User: The target is a DUF6265 family protein from Phenylobacterium: MRFLLAGAAALSLAASTGWAAEPTDPLAWYDGTWCTPVGPRQICERWGPPMAGLKVGTSQAVKDGKTVEIELVTIDISGPRAQVQVSINGRPPIPFAETARTATSMTFENPNHDYPQRIRYWREGELLKAEISMLDGSRANGWSYTRVQ
The starting design is a 66-residue minibinder: MSELTSKIFDLLDEEMEKLMQEGNEEALDEAEDLMFEFLSLHASGADEEELKEFEKKFQKFAERQQ

Structure prediction before any mutation:
């Protein structure tokens, strides 16, 4: 790794390897390249580990061979509740705040947004499940991803 | 949610429920495609004229299922 310049020999020092410089990632279960089934429409999300407490990810939706939506998403995990910013098609970001989390799920909400007001992600075995809705769960729309890388 | 956006969402949702109960899998898939298109238009900042044009497209689909 370019940033750790400790080299392979430094990895034998248990004290240096046992003290992580980065915060624990409570959303590591969300990392990967995730896609809905191949078909006339498909959504893929790409996520990796955080740098300096910030996770950065993308989403791309394709319909009939054309990209119809892109998202740039940041998740700031440096505080006690994660803070999400969603930029759709280059528009100004829309904020969402974490309201619930388990070891394999997360819920983000913005009661002042038109739609969605609630975003939920969770794991079901090998699947990553997503749902958007109003704050009370009405008008829910969801989909399932599988890991592709 | 604006009044027009809520109306279109609810019409799509009602049609999908109807098609599901009828077991019309091909039409249900088409209705799900329309819901995807609607949500993408909304997320992209579609104006009232664009949403009204989508509503006309949906109504033509719904009439074919009568």
């Amino acid at each position: 790794m370019r940033f750790l310049l400790a080299g392979a020999a430094a990895l034998s020092l248990a004290a240096s390897t046992g003290w992580a410089a980065e915060p624990t990632d409570p959303l590591a279960w969300y990392d990967g390249t995730w896609c809905t089934p191949v078909g006339p429409r498909q959504i893929c999300e790409r996520w990796g580990p955080p740098m300096a407490g910030l996770k950065v990810g993308t989403s791309q939706a394709v319909k009939d061979g054309k990209t119809v939506e892109i998202e740039l998403v940041t998740i700031d995990i440096s505080g006690p509740r994660a803070q999400v910013q969603v930029s759709i098609n280059g528009r100004p970001p829309i904020p969402f705040a974490e309201t619930a989390r388990t070891a394999t799920s997360m819920t983000f909400e913005n009661p002042n947004h038109d739609y969605p007001q609630r975003i939920r992600y969770w794991r079901e075995g090998e699947l990553l499940k997503a749902e958007i809705s109003m704050l009370d769960g009405s008008r829910a729309n969801g989909w399932s991803y599988t890991r592709v890388q | 949610m604006s009044e027009l956006t809520s109306k279109i969402f609810d019409l799509l949702d009602e049609e999908m429920e109807k098609l599901m109960q009828e077991g019309n899998e091909e039409a249900l898939d088409e209705a799900e495609d329309l819901m995807f298109e609607f949500l993408s238009l909304h997320a992209s900042g579609a104006d009232e004229e664009e949403l009204k044009e989508f509503e006309k497209k949906f109504q033509k689909f719904a009439e074919r299922q009568q």
Where do they meet?

Model: Binder helix 2 lies across target strands bearing R41, I43, V68, I88 and N141, while the N-terminus and helix 1 meet loop residues D114, Y115 and R139. All structures and binding outcomes here are computed, not measured.

User: The first round is D29E, in binder helix 2. Tighter, looser or the same?

Model: About the same, as predicted. D29 only grazes target R41, and the longer glutamate finds no steady partner. The starting design stays.

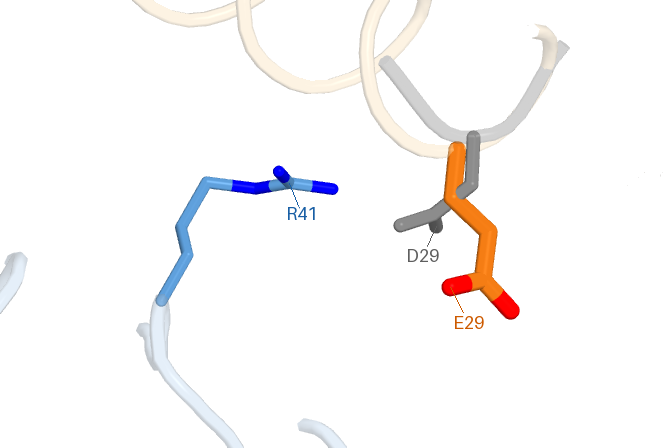
D29E near target R41, with the old side chain gray, the new one orange and target residues blue. Dashes in these pictures mark polar contacts in a single prediction; the text follows the consensus of the predictions, so the two can differ.

User: How do M35F, A43G and S44A together, all in helix 2, rate for affinity?

Model: Strongly positive in the prediction, making this the best design so far. F35 packs against target N141, which methionine only brushed. G43 gives up packing on target I88, while A44 trades a hydrogen bond to N89 for packing on I88 and R91. Elsewhere, binder S2 and T5 gain hydrogen bonds to target D114, and D13 a salt bridge to R139. Smaller residues may let the helix settle closer, but no single substitution can be credited.

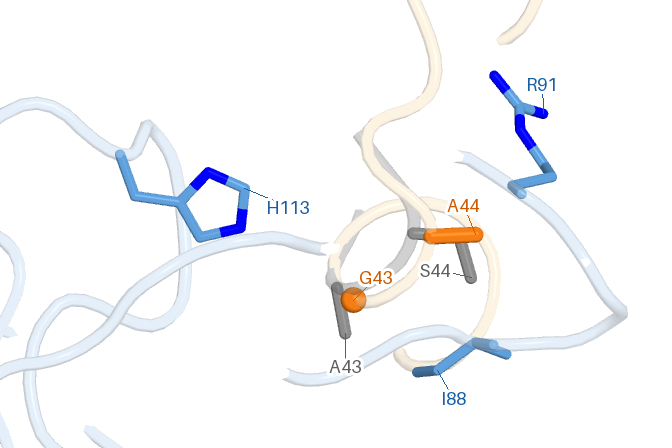
S44A and A43G with target I88, R91 and H113.

User: Would you estimate that A44P strengthens, weakens or preserves binding?

Model: Weakens it greatly, by this estimate. Alanine rests against target I88 and R91, whereas the proline variant has no reliable placement. Proline lacks a backbone NH and probably distorts the end of helix 2.

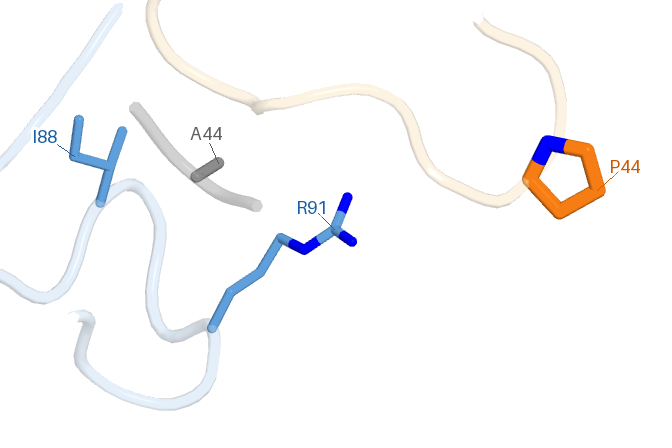
A44P with target I88 and R91.

User: What is the verdict on E50K, in helix 3?

Model: Predicted to be far looser. E50 forms a salt bridge with target R91, but lysine holds no contact. The binder shifts, and its S2 and T5 lose their hydrogen bonds to D114. That charge pair probably helps set the orientation.

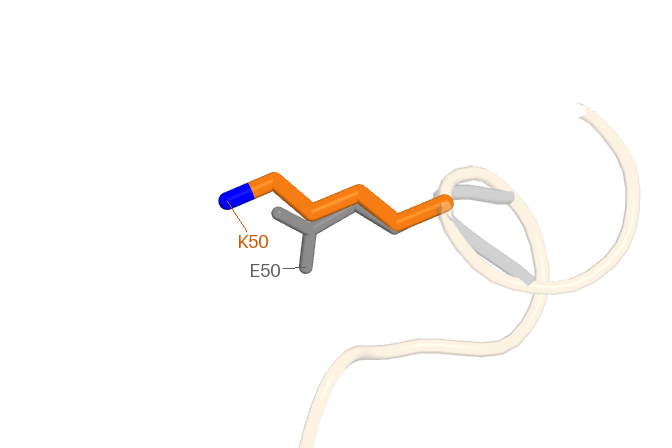
E50K, with no target residue close enough to be drawn.

User: Rate F9L in helix 1, combined with D29Q and E32F.

Model: Strongly negative for predicted affinity, with no dependable pose. In the best design so far, F9 packs against target Y115 and R139, D29 pairs with R41 and K63, and E32 with R41. Losing a ring and two acids could each hurt, and their shares cannot be separated.

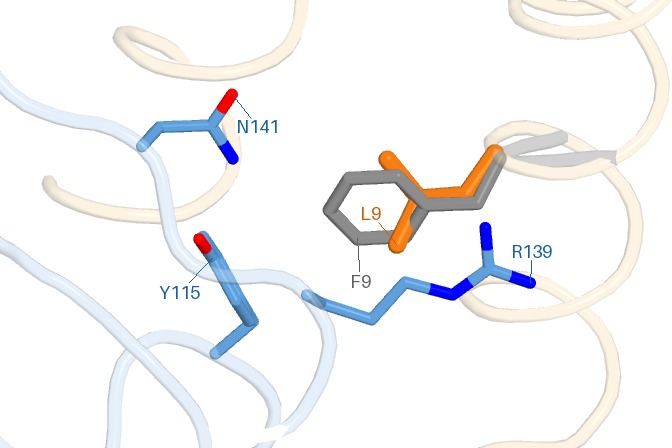
F9L with target Y115, R139 and N141.

User: What is your estimate for E32S and F35V, plus A46L in the loop after helix 2?

Model: Much weaker predicted binding, and the complex is too uncertain to read. The substitutions remove the acid facing target R41 and the ring against N141, and add bulk near R91. Any of them could be responsible.

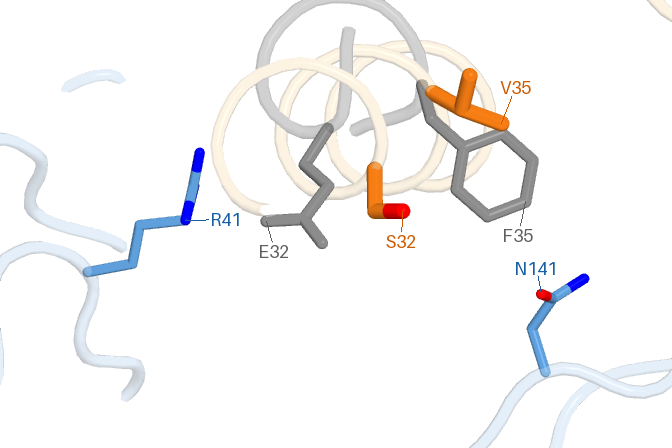
E32S and F35V with target R41 and N141.

User: Tighter, looser or the same with G43F?

Model: Far looser in the model. Glycine sits lightly against target I88, I94, H113 and Y115. Phenylalanine packs on I88 and P116 and makes a backbone hydrogen bond to R91, but the binder moves and its S2 lets go of D114. The ring apparently fits only by displacing the helix.

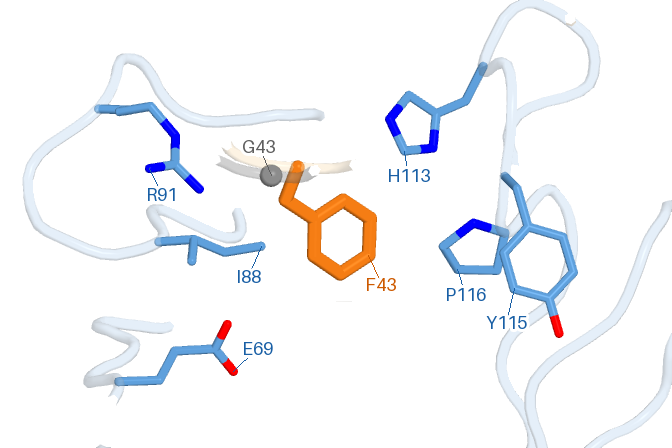
G43F with target I88, R91, H113, Y115 and P116.

User: How would you rate S2G and T5I, near the N-terminus, together with A44L?

Model: Very negative, as computed, with no trustworthy pose. S2 and T5 hydrogen-bond to target D114, and neither replacement has a hydroxyl. Leucine may also crowd target I88 and R91, so the cause could lie at either end of the interface.

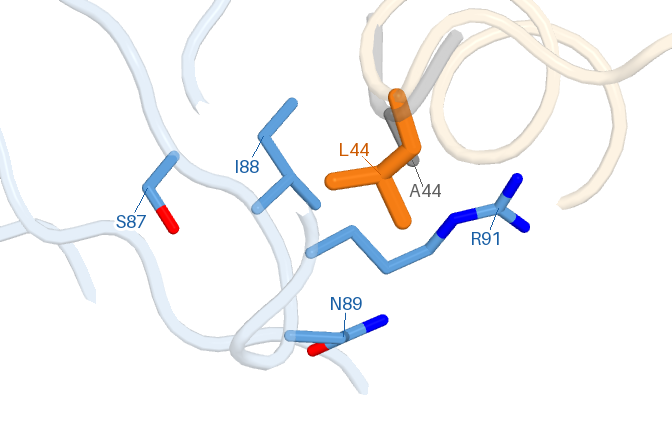
A44L with target S87, I88, N89 and R91.

User: Do A27G, F36M and E63A strengthen, weaken or preserve binding?

Model: They preserve it, by this estimate, and are not carried forward. Binder positions 27 and 63 have no lasting contact before or after. F36 packs on target A61, V68 and E69, while methionine only skims target I43. The contacts do not explain why that costs so little.

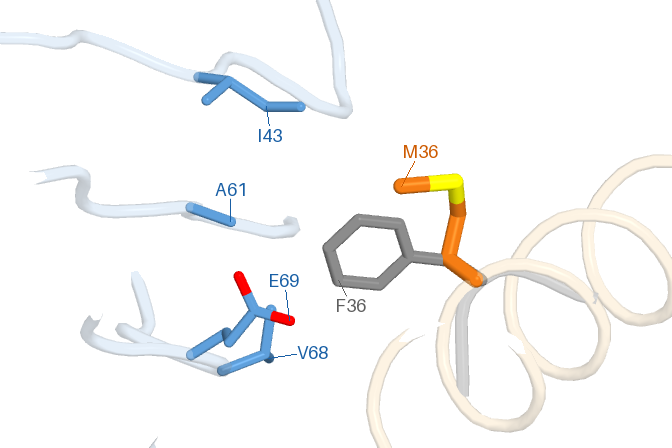
F36M with target I43, A61, V68 and E69.

User: Give a verdict on S40N, in helix 2.

Model: Looser, the prediction says. Serine hydrogen-bonds to target E69, whereas asparagine only packs against it. The short hydroxyl seems better placed for that carboxylate than a longer amide.

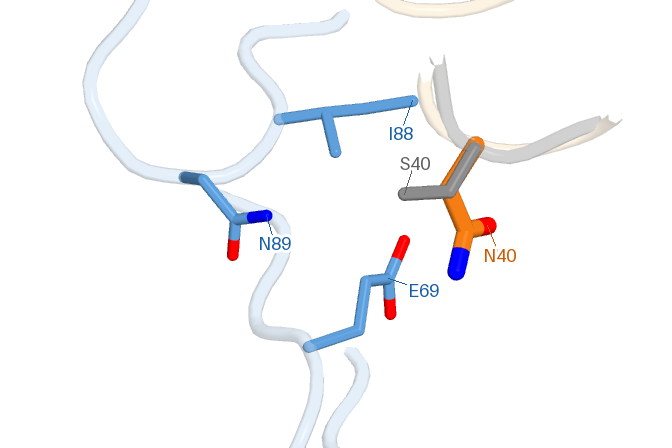
S40N with target E69, I88 and N89.

User: Is E32N positive, negative or null for affinity?

Model: Negative, as modelled. The salt bridge to target R41 goes, and asparagine just brushes N141. The binder shifts, and its S2 and T5 lose their bonds to D114. Polarity alone apparently cannot replace the charge.

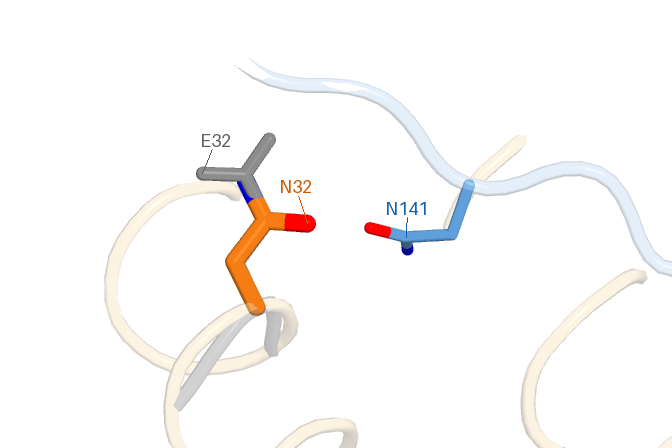
E32N with target N141.

User: What do you estimate for H42A, late in helix 2?

Model: It strengthens predicted binding and becomes the best design so far. Alanine gives up histidine's hydrogen bond to target D114 but keeps the packing on Y115 and the backbone bond to H113. Binder G43 gains backbone hydrogen bonds to H113 and Y115, and F36 gains packing on target I43. Removing the ring probably lets the backbone approach the loop.

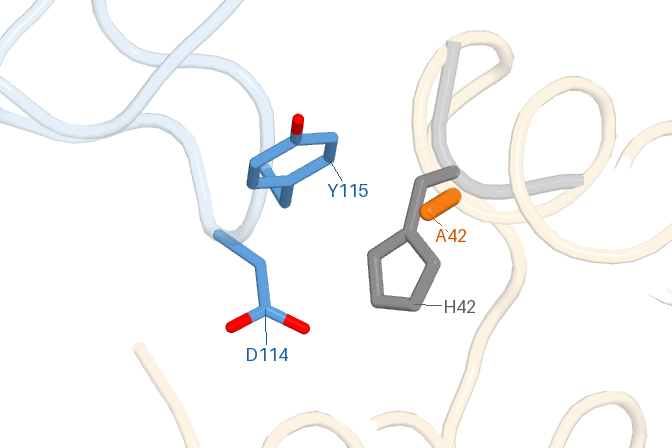
H42A with target D114 and Y115.

User: Tighter, looser or the same with T5R, F35Y and A46N?

Model: Predicted to be looser. R5 replaces threonine's hydrogen bond to target D114 with a salt bridge, Y35 adds a hydrogen bond to N141, and N46, like alanine, hardly reaches R91. These contacts look favorable and do not account for the decline.

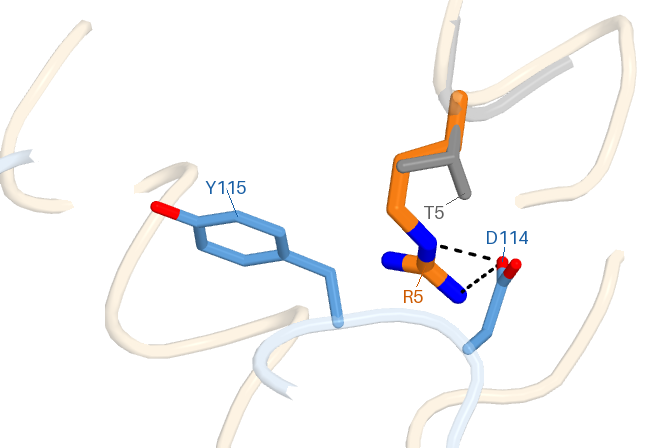
T5R with target D114 and Y115.

User: Rate S6P in helix 1, with L39E and A42Q.

Model: Negative for computed affinity. P6 still grazes target R139, and Q42 keeps alanine's contacts. E39 gains a hydrogen bond to N141 but loses leucine's packing on W143, while binder S2 and T5 lose hydrogen bonds to D114. A charge beside aromatic residues could be costly, as could proline in helix 1.

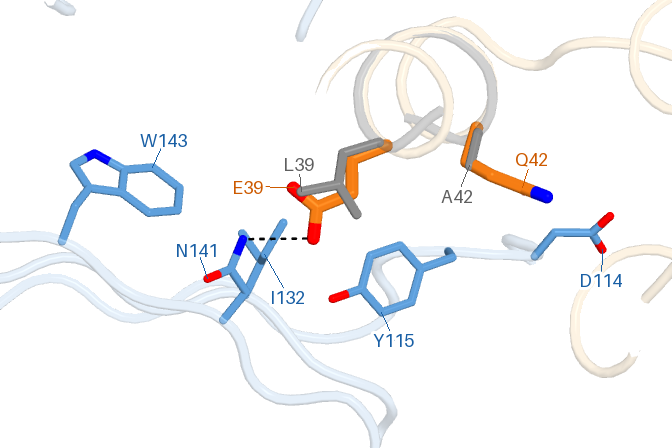
L39E and A42Q with target D114, Y115, N141 and W143.

User: Would D13E, F36K and A44R strengthen, weaken or preserve binding?

Model: Weaken it, by this estimate. E13 keeps the salt bridge to target R139. K36 abandons the patch around target I43, A61 and V68 and lies near R41, while R44 keeps alanine's packing but puts its charge beside R91. Repulsion at either spot is plausible.

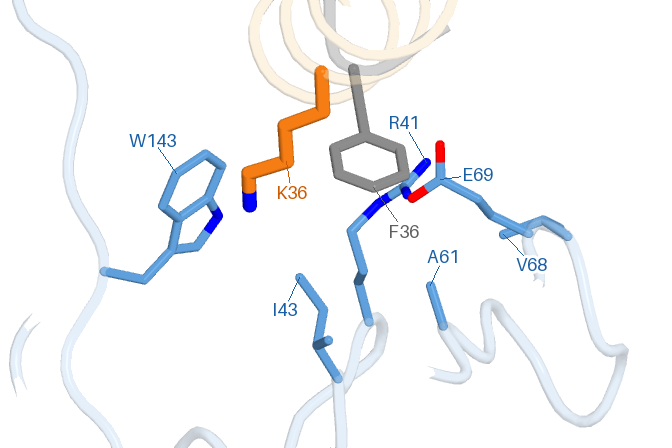
F36K with target R41, I43, A61 and V68.

User: And the verdict on F35E?

Model: About the same in the prediction, so F35 stays. Glutamate only brushes target N141, where the ring packed. That packing therefore seems to contribute little in this design.

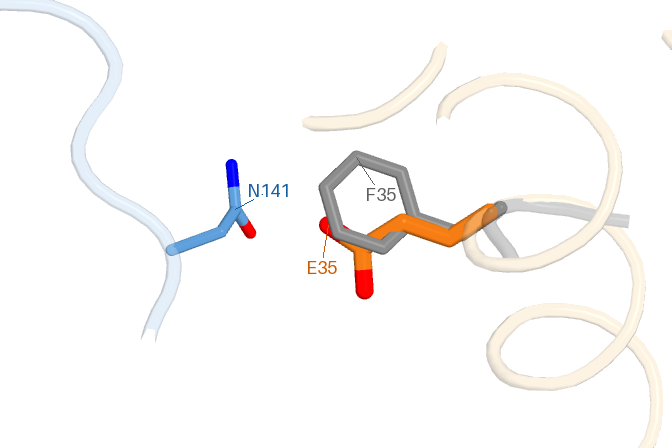
F35E with target N141.

User: Is A46F positive, negative or null?

Model: Strongly negative for predicted affinity. Alanine grazes target R91, and phenylalanine finds no steady partner. The binder shifts, pulling its F36 off target A61, V68 and E69. The ring may disturb the binder's loop, though the contacts do not show how.

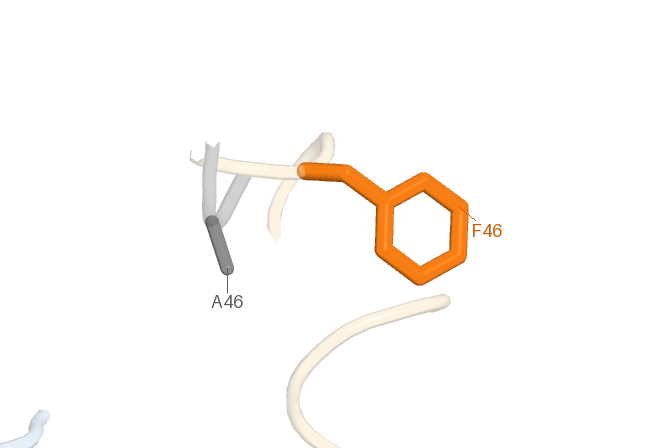
A46F, with no target residue close enough to be drawn.

User: What is your estimate for S6E and E14K in helix 1, with E63K in helix 3?

Model: Predicted binding is preserved, and the best design so far stays. E6, like serine, only skims target R139, and binder positions 14 and 63 remain off the interface. Binder M1 loses its packing on R139 at little apparent cost.

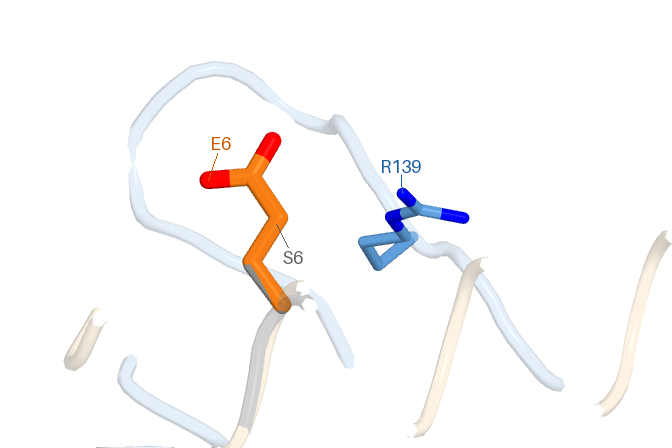
S6E with target R139.

User: Tighter, looser or the same with F36A, A42N and A44V?

Model: Far looser as computed, with no credible pose. A36 lacks the bulk that covered target I43, A61 and V68, while N42 and V44 enlarge residues lying against Y115 and I88. Lost packing and crowding could both contribute.

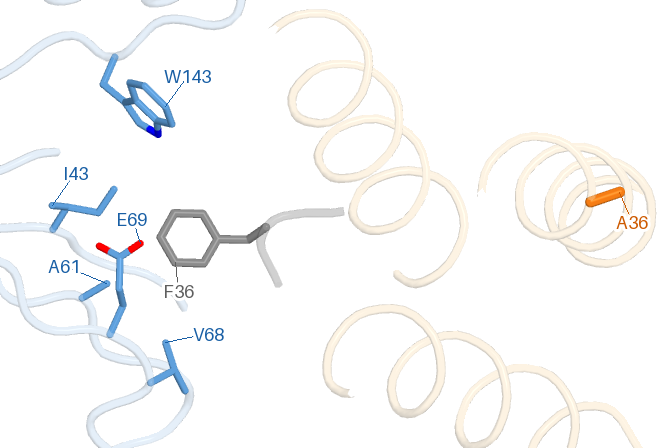
F36A with target I43, A61, V68 and E69.

User: Which design comes out best overall?

Model: The one carrying M35F, H42A, A43G and S44A, which has a confidently modelled interface and far better predicted binding than the start: MSELTSKIFDLLDEEMEKLMQEGNEEALDEAEDLFFEFLSLAGAGADEEELKEFEKKFQKFAERQQ

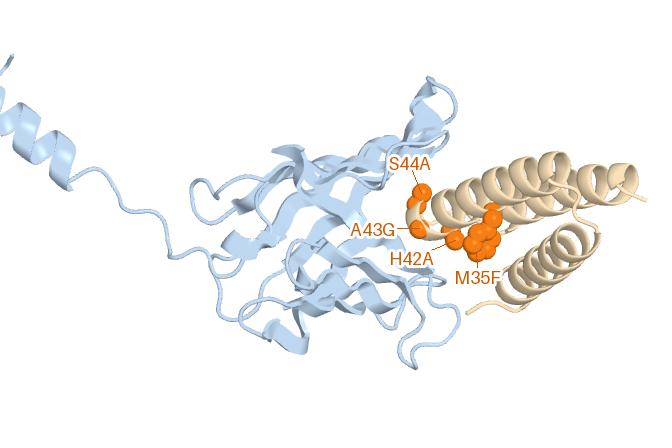
The final complex, target pale blue and binder pale orange, with side chains that differ from the start as orange spheres.

User: What does this target want from a binder?

Model: The predictions favor a small-sided end to helix 2. Binder A42 and G43 bring the backbone against target H113 and Y115, and A44 rests on I88 and R91.

They also favor acids facing the target's basic residues. Single substitutions support E32 opposite R41 and E50 opposite R91. D29 and D33 pair with R41 and K63, and D10 and D13 with R139, though their individual worth is less clear. Binder S40 suits target E69, and the hydroxyls of S2 and T5 hold D114.

Hydrophobic packing comes from binder F9 and L39 around target Y115, and F36 over target I43, A61 and V68. Evidence there comes only from combined substitutions, with methionine apparently tolerated at 36. Binder positions 14, 27, 35 and 63 look permissive.

The predictions argue against aromatic bulk at binder positions 43 and 46, proline at 44, asparagine at 32 or 40, and positive charge facing target R91 or, less certainly, R41.